The starting design is an antibody Fv against ribonuclease P protein component 4 from Candidatus Thorarchaeota. Its heavy chain lies against arginine-rich strands of the target, while its light chain reaches a helix and nearby loops.

Target sequence: MSKRSHPRVKAKRLAEVRVEILWEQAKKAIKSGRPEIARQQMFSARKIAQRTRTKLPQHINRRVCRSCGSILVPGDNCRVRVRHNRSKHLAVTCLNCGRVKRYDINK

Starting design: VH: QITLKESGPTLVKPTQTLTLTCTFSGFSIEEDYAAISWIRQPPGKALEWLALIDDNDYTVNNPSLKSRLTVTKDTSKNQVVLTMTNMDPVDTATYYCARRDNDANLDYWGQGTLVTVSS VL: DIQMTQSPSSLSTSVGDRVTITCRASQGIWMALAWYQQKPGKAPKLLIYEASSLYSGVASRFSGSGSGTDFTFTISSLQPEDVATYFCQQRSQMPTTFGQGTKLEIK

Backbone model:
């Protein structure tokens, strides 16, 4: 006999699938030159994750500005610098909202 | 204790260039990953963001004013300078500098300086 | 540019009353919204960031809620020292923009 999935487990699996669909649609919108649609899809993905108390997958989270939802494309809508203030790190600035995310270098 | 203070002329004639200095203490743009924003408020009107300069040498001007604005910093003096060209009576406002922290909060503001543009 | 529209433009109420102020963005800003208090002749003071997070040292009677385009600021029990103008700021897209303000008075 197979056991039925717990309702919370099913809800989280559905949220993960919906988030990945939104991510694929957002990437397609970026490729077709429609970044405003991609932002809307990432706002929707974050809303789903918030409702189900899940986190965005890291492959999405690293590519999306947490403040404005822009999909970060180096050389286009984000500025990347190596900085040494306090520690050596990569500073990624979203040009849409000005938010900076910092990554330690050499890992 | 974090403080910021705006200094510069309080009366400017139309077409002249305004230069304002923000002198701050209690933090470092470089060490605290901070930025300085300039914001103005015309009498009785909404705040208008003017410009930003950060620890990455990133500067951004409000597009509506971008050709008129220049922002520079001197971190050794804890100063940021705003220059605004071709002043007009509609530019009469209280001008503030404010710290933007690494989480994008404008958490500390100077007391502001009223700049009147009048012939 | 993202326009921020506040309602009401002014409000007169009694000490102890619950105060509610709304802010609407012309497009989705997710949760990138801040609330400020400004007393006459003084600089703005940050109260709430990320729509609902209370800034350090701010009294717990202040709160915020909302996401997307519709946001609410609340004072649970009005105190005499709360007489001020209150305004929102979107931090989702540069240029960052502010609401026109709500002037709060005591009857």
């Amino acid at each position: 006999m197979s056991k039925r999935s717990h309702p919370r487990v099913k809800a989280k699996r559905l949220a993960e699938v919906r988030v990945e669909i939104l991510w694929e649609q957002a990437k397609k919108a970026i490729k077709s030159g429609r970044p405003e649609i991609a932002r809307q899809q990432m706002f929707s993905a974050r809303k789903i994750a918030q409702r189900t108390r899940t986190k965005l997958p890291q492959h999405i989270n690293r590519r999306v500005c947490r403040s404005c939802g822009s999909i970060l494309v180096p050389g286009d809508n984000c500025r990347v610098r190596v900085r040494h203030n306090r520690s050596k790190h990569l500073a990624v600035t979203c040009l849409n909202c000005g938010r900076v995310k910092r990554y330690d270098i050499n890992k | 204790q974090i403080t910021l203070k705006e200094s510069g002329p309080t009366l400017v004639k139309p077409t002249q260039t305004l230069t304002l200095t923000c002198t701050f203490s209690g933090f470092s743009i470089e060490e605290d990953y901070a930025a300085i924003s300039w914001i103005r408020q015309p009498p009785g009107k909404a705040l208008e963001w003017l410009a930003l300069i950060d620890d990455n040498d990133y500067t951004v001007n409000n597009p509506s004013l971008k050709s008129r604005l220049t922002v520079t910093k001197d971190t050794s003096k804890n100063q940021v300078v705003l220059t605004m060209t071709n002043m007009d009576p509609v530019d009469t406002a209280t001008y503030y500098c404010a710290r933007r922290d690494n989480d994008a909060n404008l958490d500390y503001w100077g007391q502001g300086t009223l700049v009147t543009v009048s012939s | 540019d993202i326009q921020m529209t506040q309602s009401p433009s002014s409000l007169s109420t009694s000490v102890g009353d619950r105060v509610t102020i709304t802010c609407r963005a012309s497009q989705g800003i997710w949760m990138a919204l801040a609330w400020y208090q400004q007393k006459p002749g003084k600089a703005p003071k940050l109260l709430i960031y990320e729509a609902s997070s209370l800034y350090s040292g701010v009294a717990s009677r202040f709160s915020g809620s909302g996401s997307g385009t519709d946001f609410t600021f609340t004072i649970s029990s009005l105190q005499p020292e709360d007489v001020a103008t209150y305004f929102c700021q979107q931090r989702s897209q540069m240029p960052t923009t502010f609401g026109q303000g709500t002037k709060l008075e005591i009857k």

Numbering is sequential along each chain. Heavy-chain E30, D55, D57 and D103 form salt bridges with target arginines, and light-chain W30 rests against target F43 and R46. All structures and binding outcomes here are computational estimates, and none has been measured.

## Heavy-chain N102->G

Problem: In CDR-H3, N102 hydrogen-bonds to target R102. What happens when glycine replaces it?

Solution: Computed binding goes up, and this variant becomes the running best. The pose shifts, and G102 forms a backbone-to-backbone hydrogen bond with target V100. Heavy-chain Y33 gains contacts with target R83, H89 and A91, while heavy-chain E30 loses its salt bridge. The backbone pairing may seat the loop better against the strand.

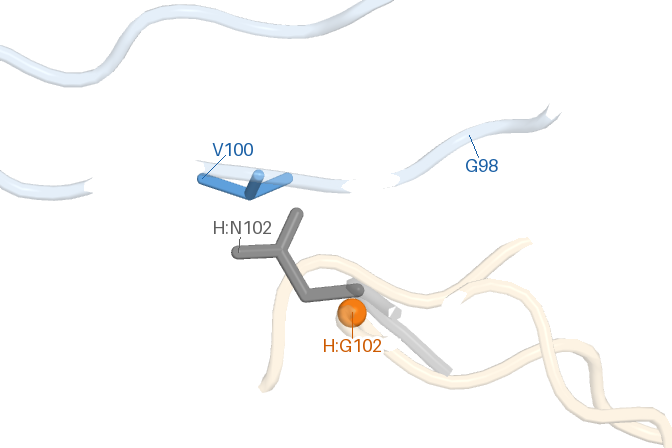
Heavy-chain N102->G with target G98 and V100, the old binder laid onto the new pose (old side chain gray, new orange, target blue). The close-ups each come from a single predicted structure, whose polar contacts are dashed; the description keeps to bonds found in a majority of the models.

## Light-chain Q93->N

Problem: Q93 in CDR-L3 only grazes target N96. Does a shorter amide matter?

Solution: Computed binding holds level, so the swap is not kept. N93 and its neighbor S92 gain hydrogen bonds to target R39, with no evident benefit.

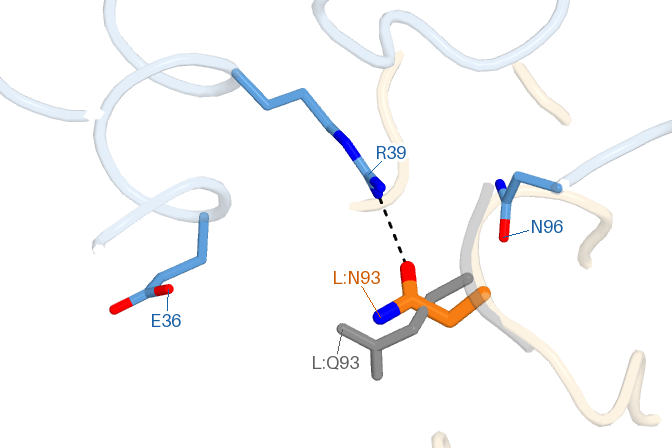
Light-chain Q93->N with target E36, R39 and N96.

## Light-chain M31->Y

Problem: M31 in CDR-L1 lies against R46 on the target helix. How does tyrosine fare here?

Solution: The swap is expected to help and joins the running best. Y31 contacts target F43 as well as R46 and hydrogen-bonds to Q50, while light-chain S67 gains a hydrogen bond to target K47. A broad ring with a polar tip seems to suit this helix face.

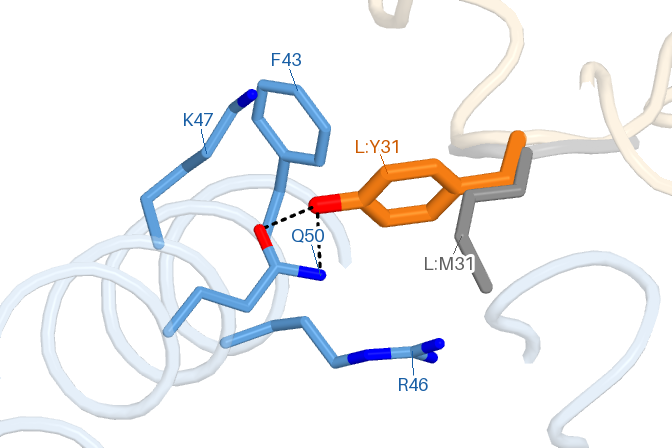
Light-chain M31->Y with target F43, R46, K47 and Q50.

## Heavy-chain D54->G

Problem: D54 in CDR-H2 forms a salt bridge with target R79. What follows from removing its side chain?

Solution: The variant is less likely to bind, by the model, and D54 stays. Glycine has no stable contact with the target. New salt bridges elsewhere, including heavy-chain D55 to target R81, apparently cannot make up for the lost charge pair or a looser loop.

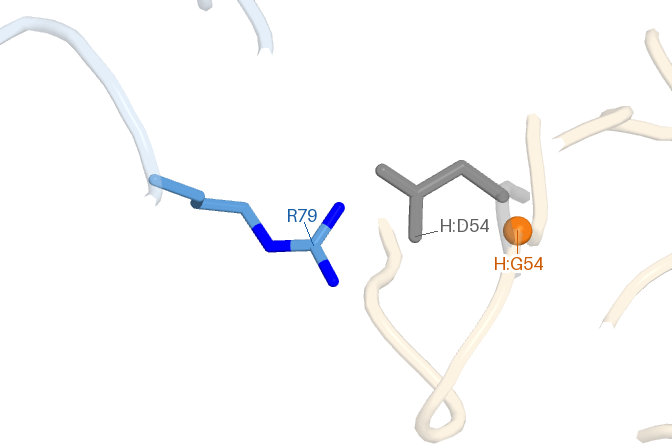
Heavy-chain D54->G with target R79.

## Heavy-chain N56->D

Problem: N56 in CDR-H2 leans on target R79. What does a negative charge do here?

Solution: Computed binding is about the same, and the running best stands. D56 forms salt bridges with target R79, R81 and R83. The cost of stripping water from these charges may offset their attraction.

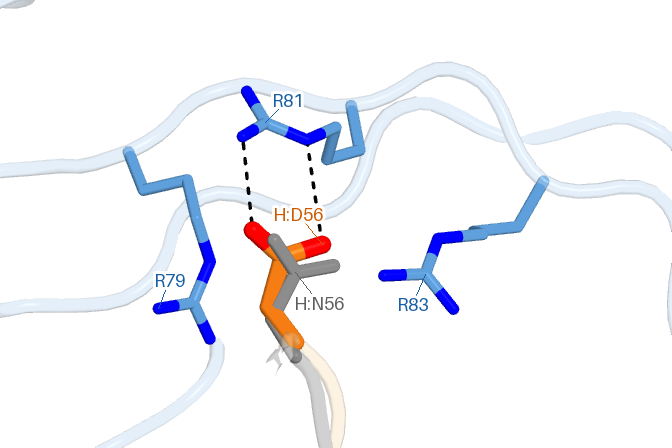
Heavy-chain N56->D with target R79, R81 and R83.

## Light-chain Y31->S

Problem: Y31 sits against target F43 and R46 and hydrogen-bonds to Q50. How does serine, which also has a hydroxyl, compare?

Solution: Computed binding goes down, so tyrosine remains. S31 merely brushes target R46, and is probably too short to cover the helix or reach Q50.

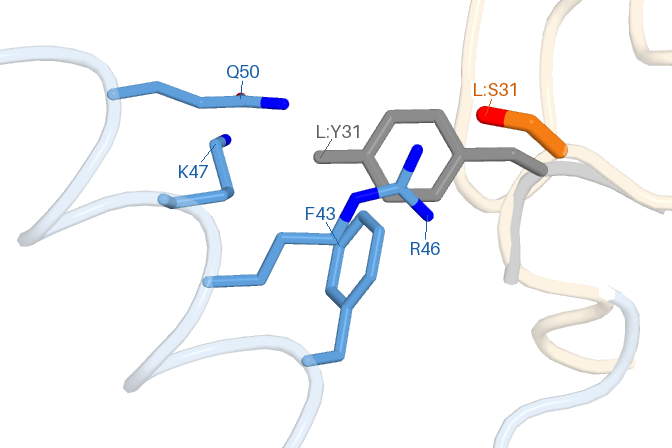
Light-chain Y31->S with target F43, R46, K47 and Q50.

## Light-chain W30->I

Problem: In the running best, W30 of CDR-L1 nestles among target M42, F43, R46, V64, C68 and G69 and hydrogen-bonds to the R66 backbone. What does isoleucine do in its place?

Solution: This swap is expected to hurt and is dropped. I30 retains only target F43, and light-chain Y31 loses its hydrogen bond to target Q50. The large indole appears to bridge helix and loop in a way that a smaller hydrophobic group cannot.

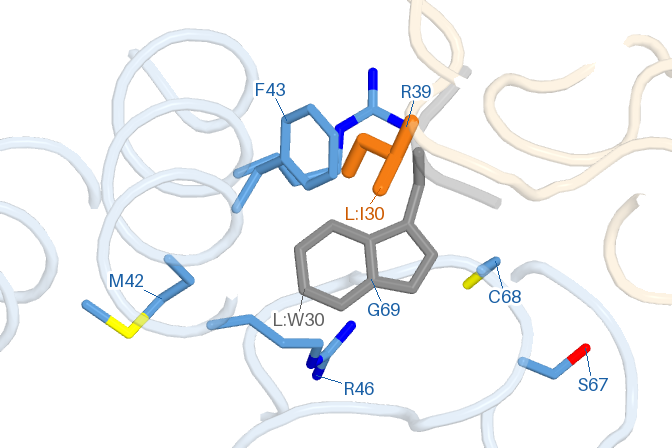
Light-chain W30->I with target M42, F43, R46, C68 and G69.

## Light-chain A32->Y

Problem: A32 in CDR-L1 touches target loop residue C68. What is the effect of tyrosine?

Solution: Computed binding goes down sharply, and alanine stays. The variant cannot be placed reliably on the target, so there are no new contacts to interpret. A plausible cause is that the ring has no room where the methyl group fits.

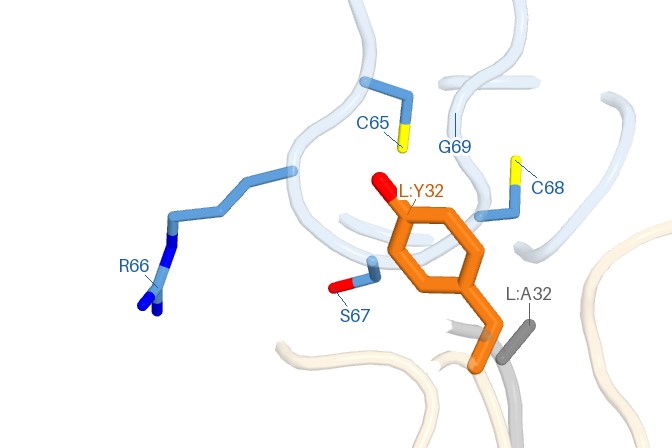
Light-chain A32->Y with target C65 through G69.

## Heavy-chain G102->Y

Problem: G102 pairs its backbone with that of target V100. Does adding a ring change the prediction?

Solution: The variant is about as likely to bind, by the model, and glycine is retained. Y102 makes the same backbone hydrogen bond, suggesting that small size is not what this position needs.

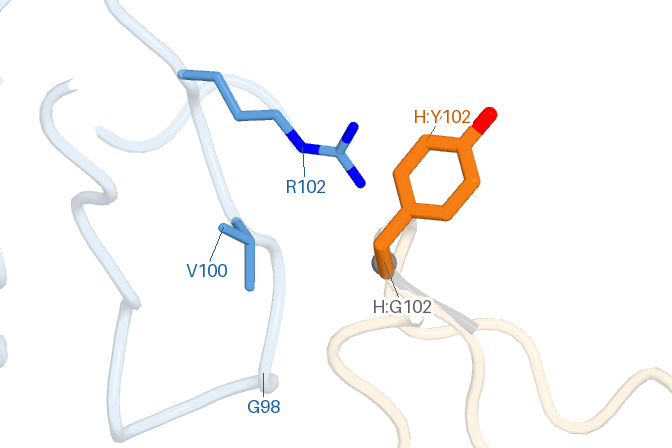
Heavy-chain G102->Y with target G98, V100 and R102.

## Light-chain M94->N

Problem: In the running best, M94 of CDR-L3 has only a glancing contact with target N96. How does polar asparagine perform?

Solution: Computed binding is essentially unchanged, and M94 stays. N94 skims target L95 and N96, so neither side chain seems to contribute much.

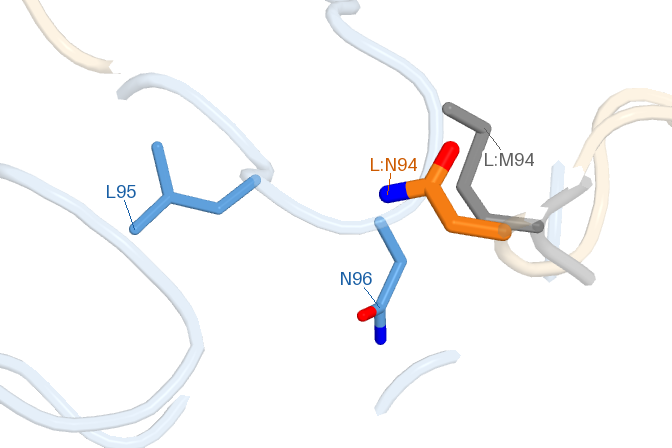
Light-chain M94->N with target L95 and N96.

## Light-chain Y31->N

Problem: Y31 covers target F43 and R46 and hydrogen-bonds to Q50. What if an amide replaces the ring?

Solution: By the model, the variant is less likely to bind, and it is set aside. N31 makes only faint contact with target R46, R66 and S67. As with serine, a polar group seems insufficient without the ring's reach and surface.

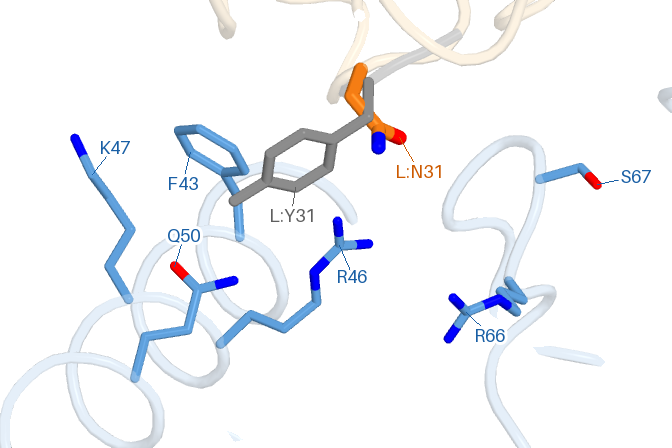
Light-chain Y31->N with target F43, R46, Q50, R66 and S67.

## Light-chain S92->F

Problem: S92 in CDR-L3 hydrogen-bonds to target R39 and, through its own backbone, to N96. What does phenylalanine change?

Solution: Computed binding goes up, making this variant the running best. F92 packs against target R39, and its backbone hydrogen-bonds to both R39 and N96. Light-chain E50 also gains a hydrogen bond to target S67. The ring probably adds useful contact along the arginine while the backbone supplies the polar bonds.

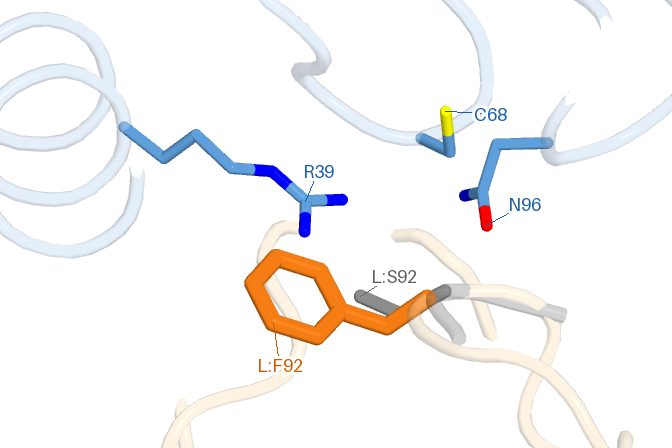
Light-chain S92->F with target R39, C68 and N96.

## Light-chain Y31->D

Problem: Y31 now rests on target F43, R46 and Q50, still hydrogen-bonding to Q50. How does aspartate fare beside the arginine?

Solution: The swap is expected to hurt badly and is not carried forward. D31 forms a salt bridge with target R46 but gives up the ring's packing. Light-chain W30, A32 and E50 also lose contacts with target R66, S67 and C68, respectively. Charge pairing appears a poor substitute for covering the helix.

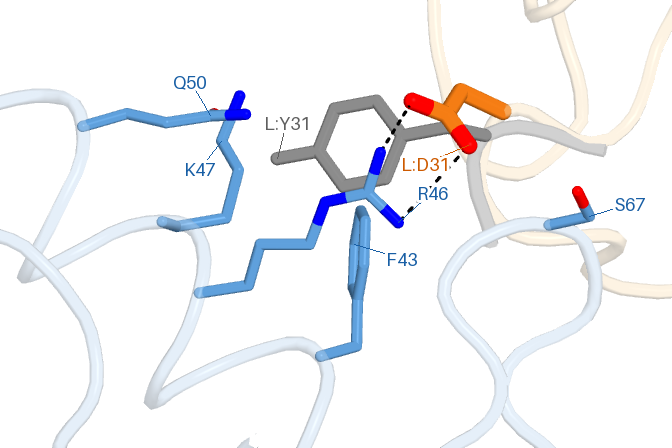
Light-chain Y31->D with target F43, R46, K47, Q50 and S67.

## Heavy-chain Y33->W

Problem: Y33 in CDR-H1 contacts target R83, A91, V100 and R102 and hydrogen-bonds to H89. What comes of a larger aromatic group?

Solution: Computed binding goes down, leaving Y33 in place. W33 lies against target R81, R83 and A91 but loses H89, V100 and R102. The bulkier ring may fit this patch of strands poorly.

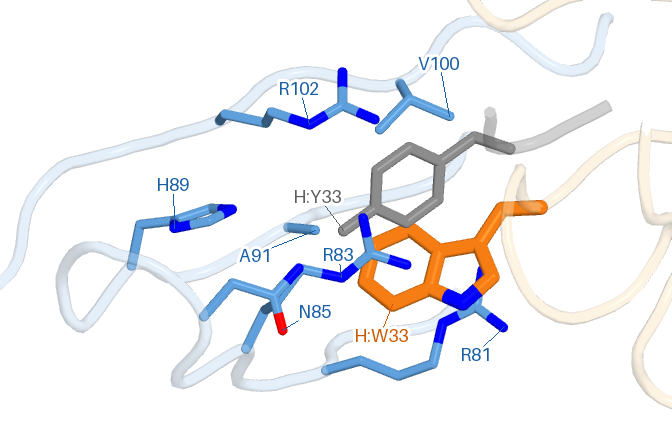
Heavy-chain Y33->W with target R81, R83, H89, A91, V100 and R102.

## Heavy-chain Y58->S

Problem: Y58 in CDR-H2 rests on target L95. Does trimming it to serine make a difference?

Solution: The swap is expected neither to help nor to hurt, and is not adopted. S58 has no lasting target contact, which suggests that the contact with L95 is dispensable.

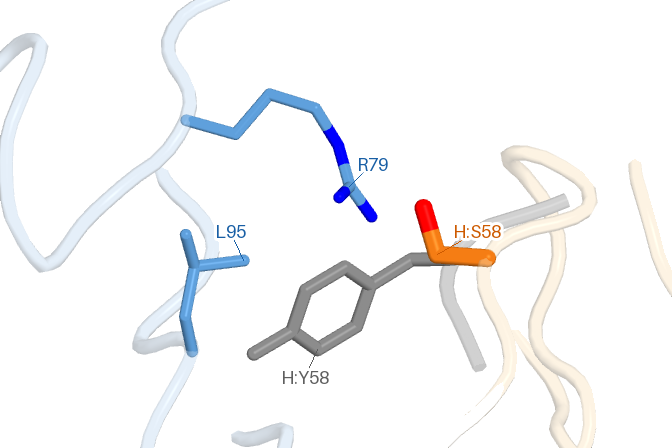
Heavy-chain Y58->S with target R79 and L95.

## Heavy-chain G102->S

Problem: G102 meets target V100 backbone to backbone. What does a small polar side chain do?

Solution: Computed binding hardly moves, so G102 remains. Serine preserves the hydrogen bond and also packs against V100. Glycine, tyrosine and serine all share this bond, which the starting asparagine lacks, so it may matter more than the side chain.

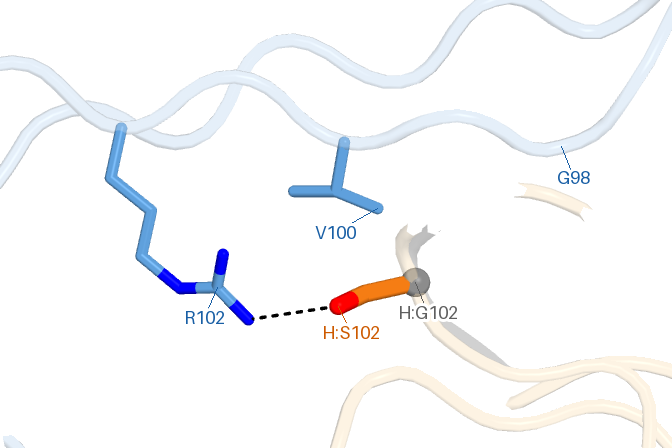
Heavy-chain G102->S with target G98, V100 and R102.

## Heavy-chain Y33->I

Problem: Y33 lies across target R83, A91, V100 and R102, with a hydrogen bond to H89. How does branched, nonpolar isoleucine compare?

Solution: By the model, binding is about equally likely, and the running best is unchanged. I33 keeps target R83 and V100 without the bond to H89. Since tryptophan loses V100 and fares worse, that contact may count for more than the hydrogen bond.

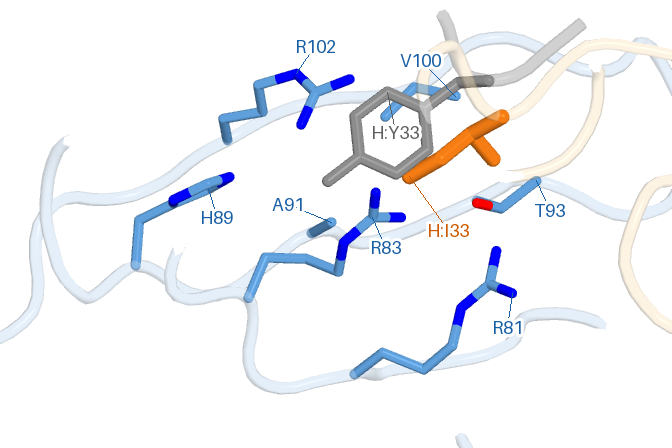
Heavy-chain Y33->I with target R83, H89, A91, V100 and R102.

## What the predictions favor

The best variant overall carries heavy-chain N102->G and light-chain M31->Y/S92->F. Its computed binding is far above that of the starting design, and its interface is predicted with confidence.

Final design: VH: QITLKESGPTLVKPTQTLTLTCTFSGFSIEEDYAAISWIRQPPGKALEWLALIDDNDYTVNNPSLKSRLTVTKDTSKNQVVLTMTNMDPVDTATYYCARRDGDANLDYWGQGTLVTVSS VL: DIQMTQSPSSLSTSVGDRVTITCRASQGIWYALAWYQQKPGKAPKLLIYEASSLYSGVASRFSGSGSGTDFTFTISSLQPEDVATYFCQQRFQMPTTFGQGTKLEIK

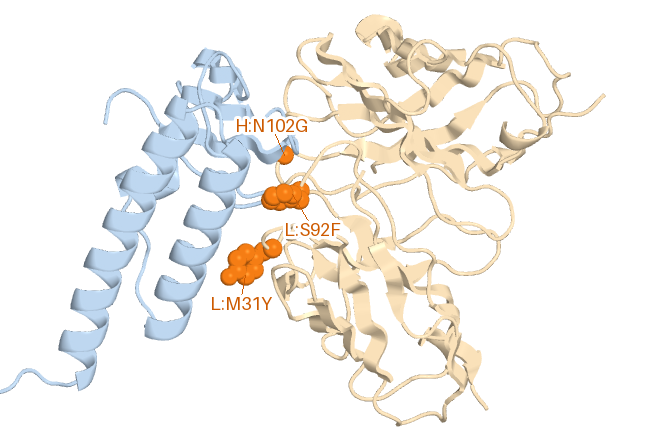
The whole final complex, with the target pale blue, the binder pale orange and side chains that differ from the start as orange spheres.

On the target helix and adjoining loop, the predictions favor aromatic light-chain residues: tryptophan at 30 to span both, tyrosine at 31 against target F43, R46 and Q50, and phenylalanine at 92 against target R39. Light-chain 32 seems to need a small residue such as alanine.

Along the target strands, they favor aspartate at heavy-chain 54, paired with target R79. Heavy-chain 102 does best when its backbone pairs with target V100, as with glycine, serine or tyrosine, and heavy-chain 33 accepts tyrosine or isoleucine. The swaps tried at heavy-chain 56 and 58 and light-chain 93 and 94 make little predicted difference.

The predictions argue against isoleucine at light-chain 30, short polar residues at 31 and tyrosine at 32, and against tryptophan at heavy-chain 33 or glycine at 54. Although the target is rich in arginine, neither added aspartate raises computed binding, and trading aromatic packing for a salt bridge is expected to cost heavily.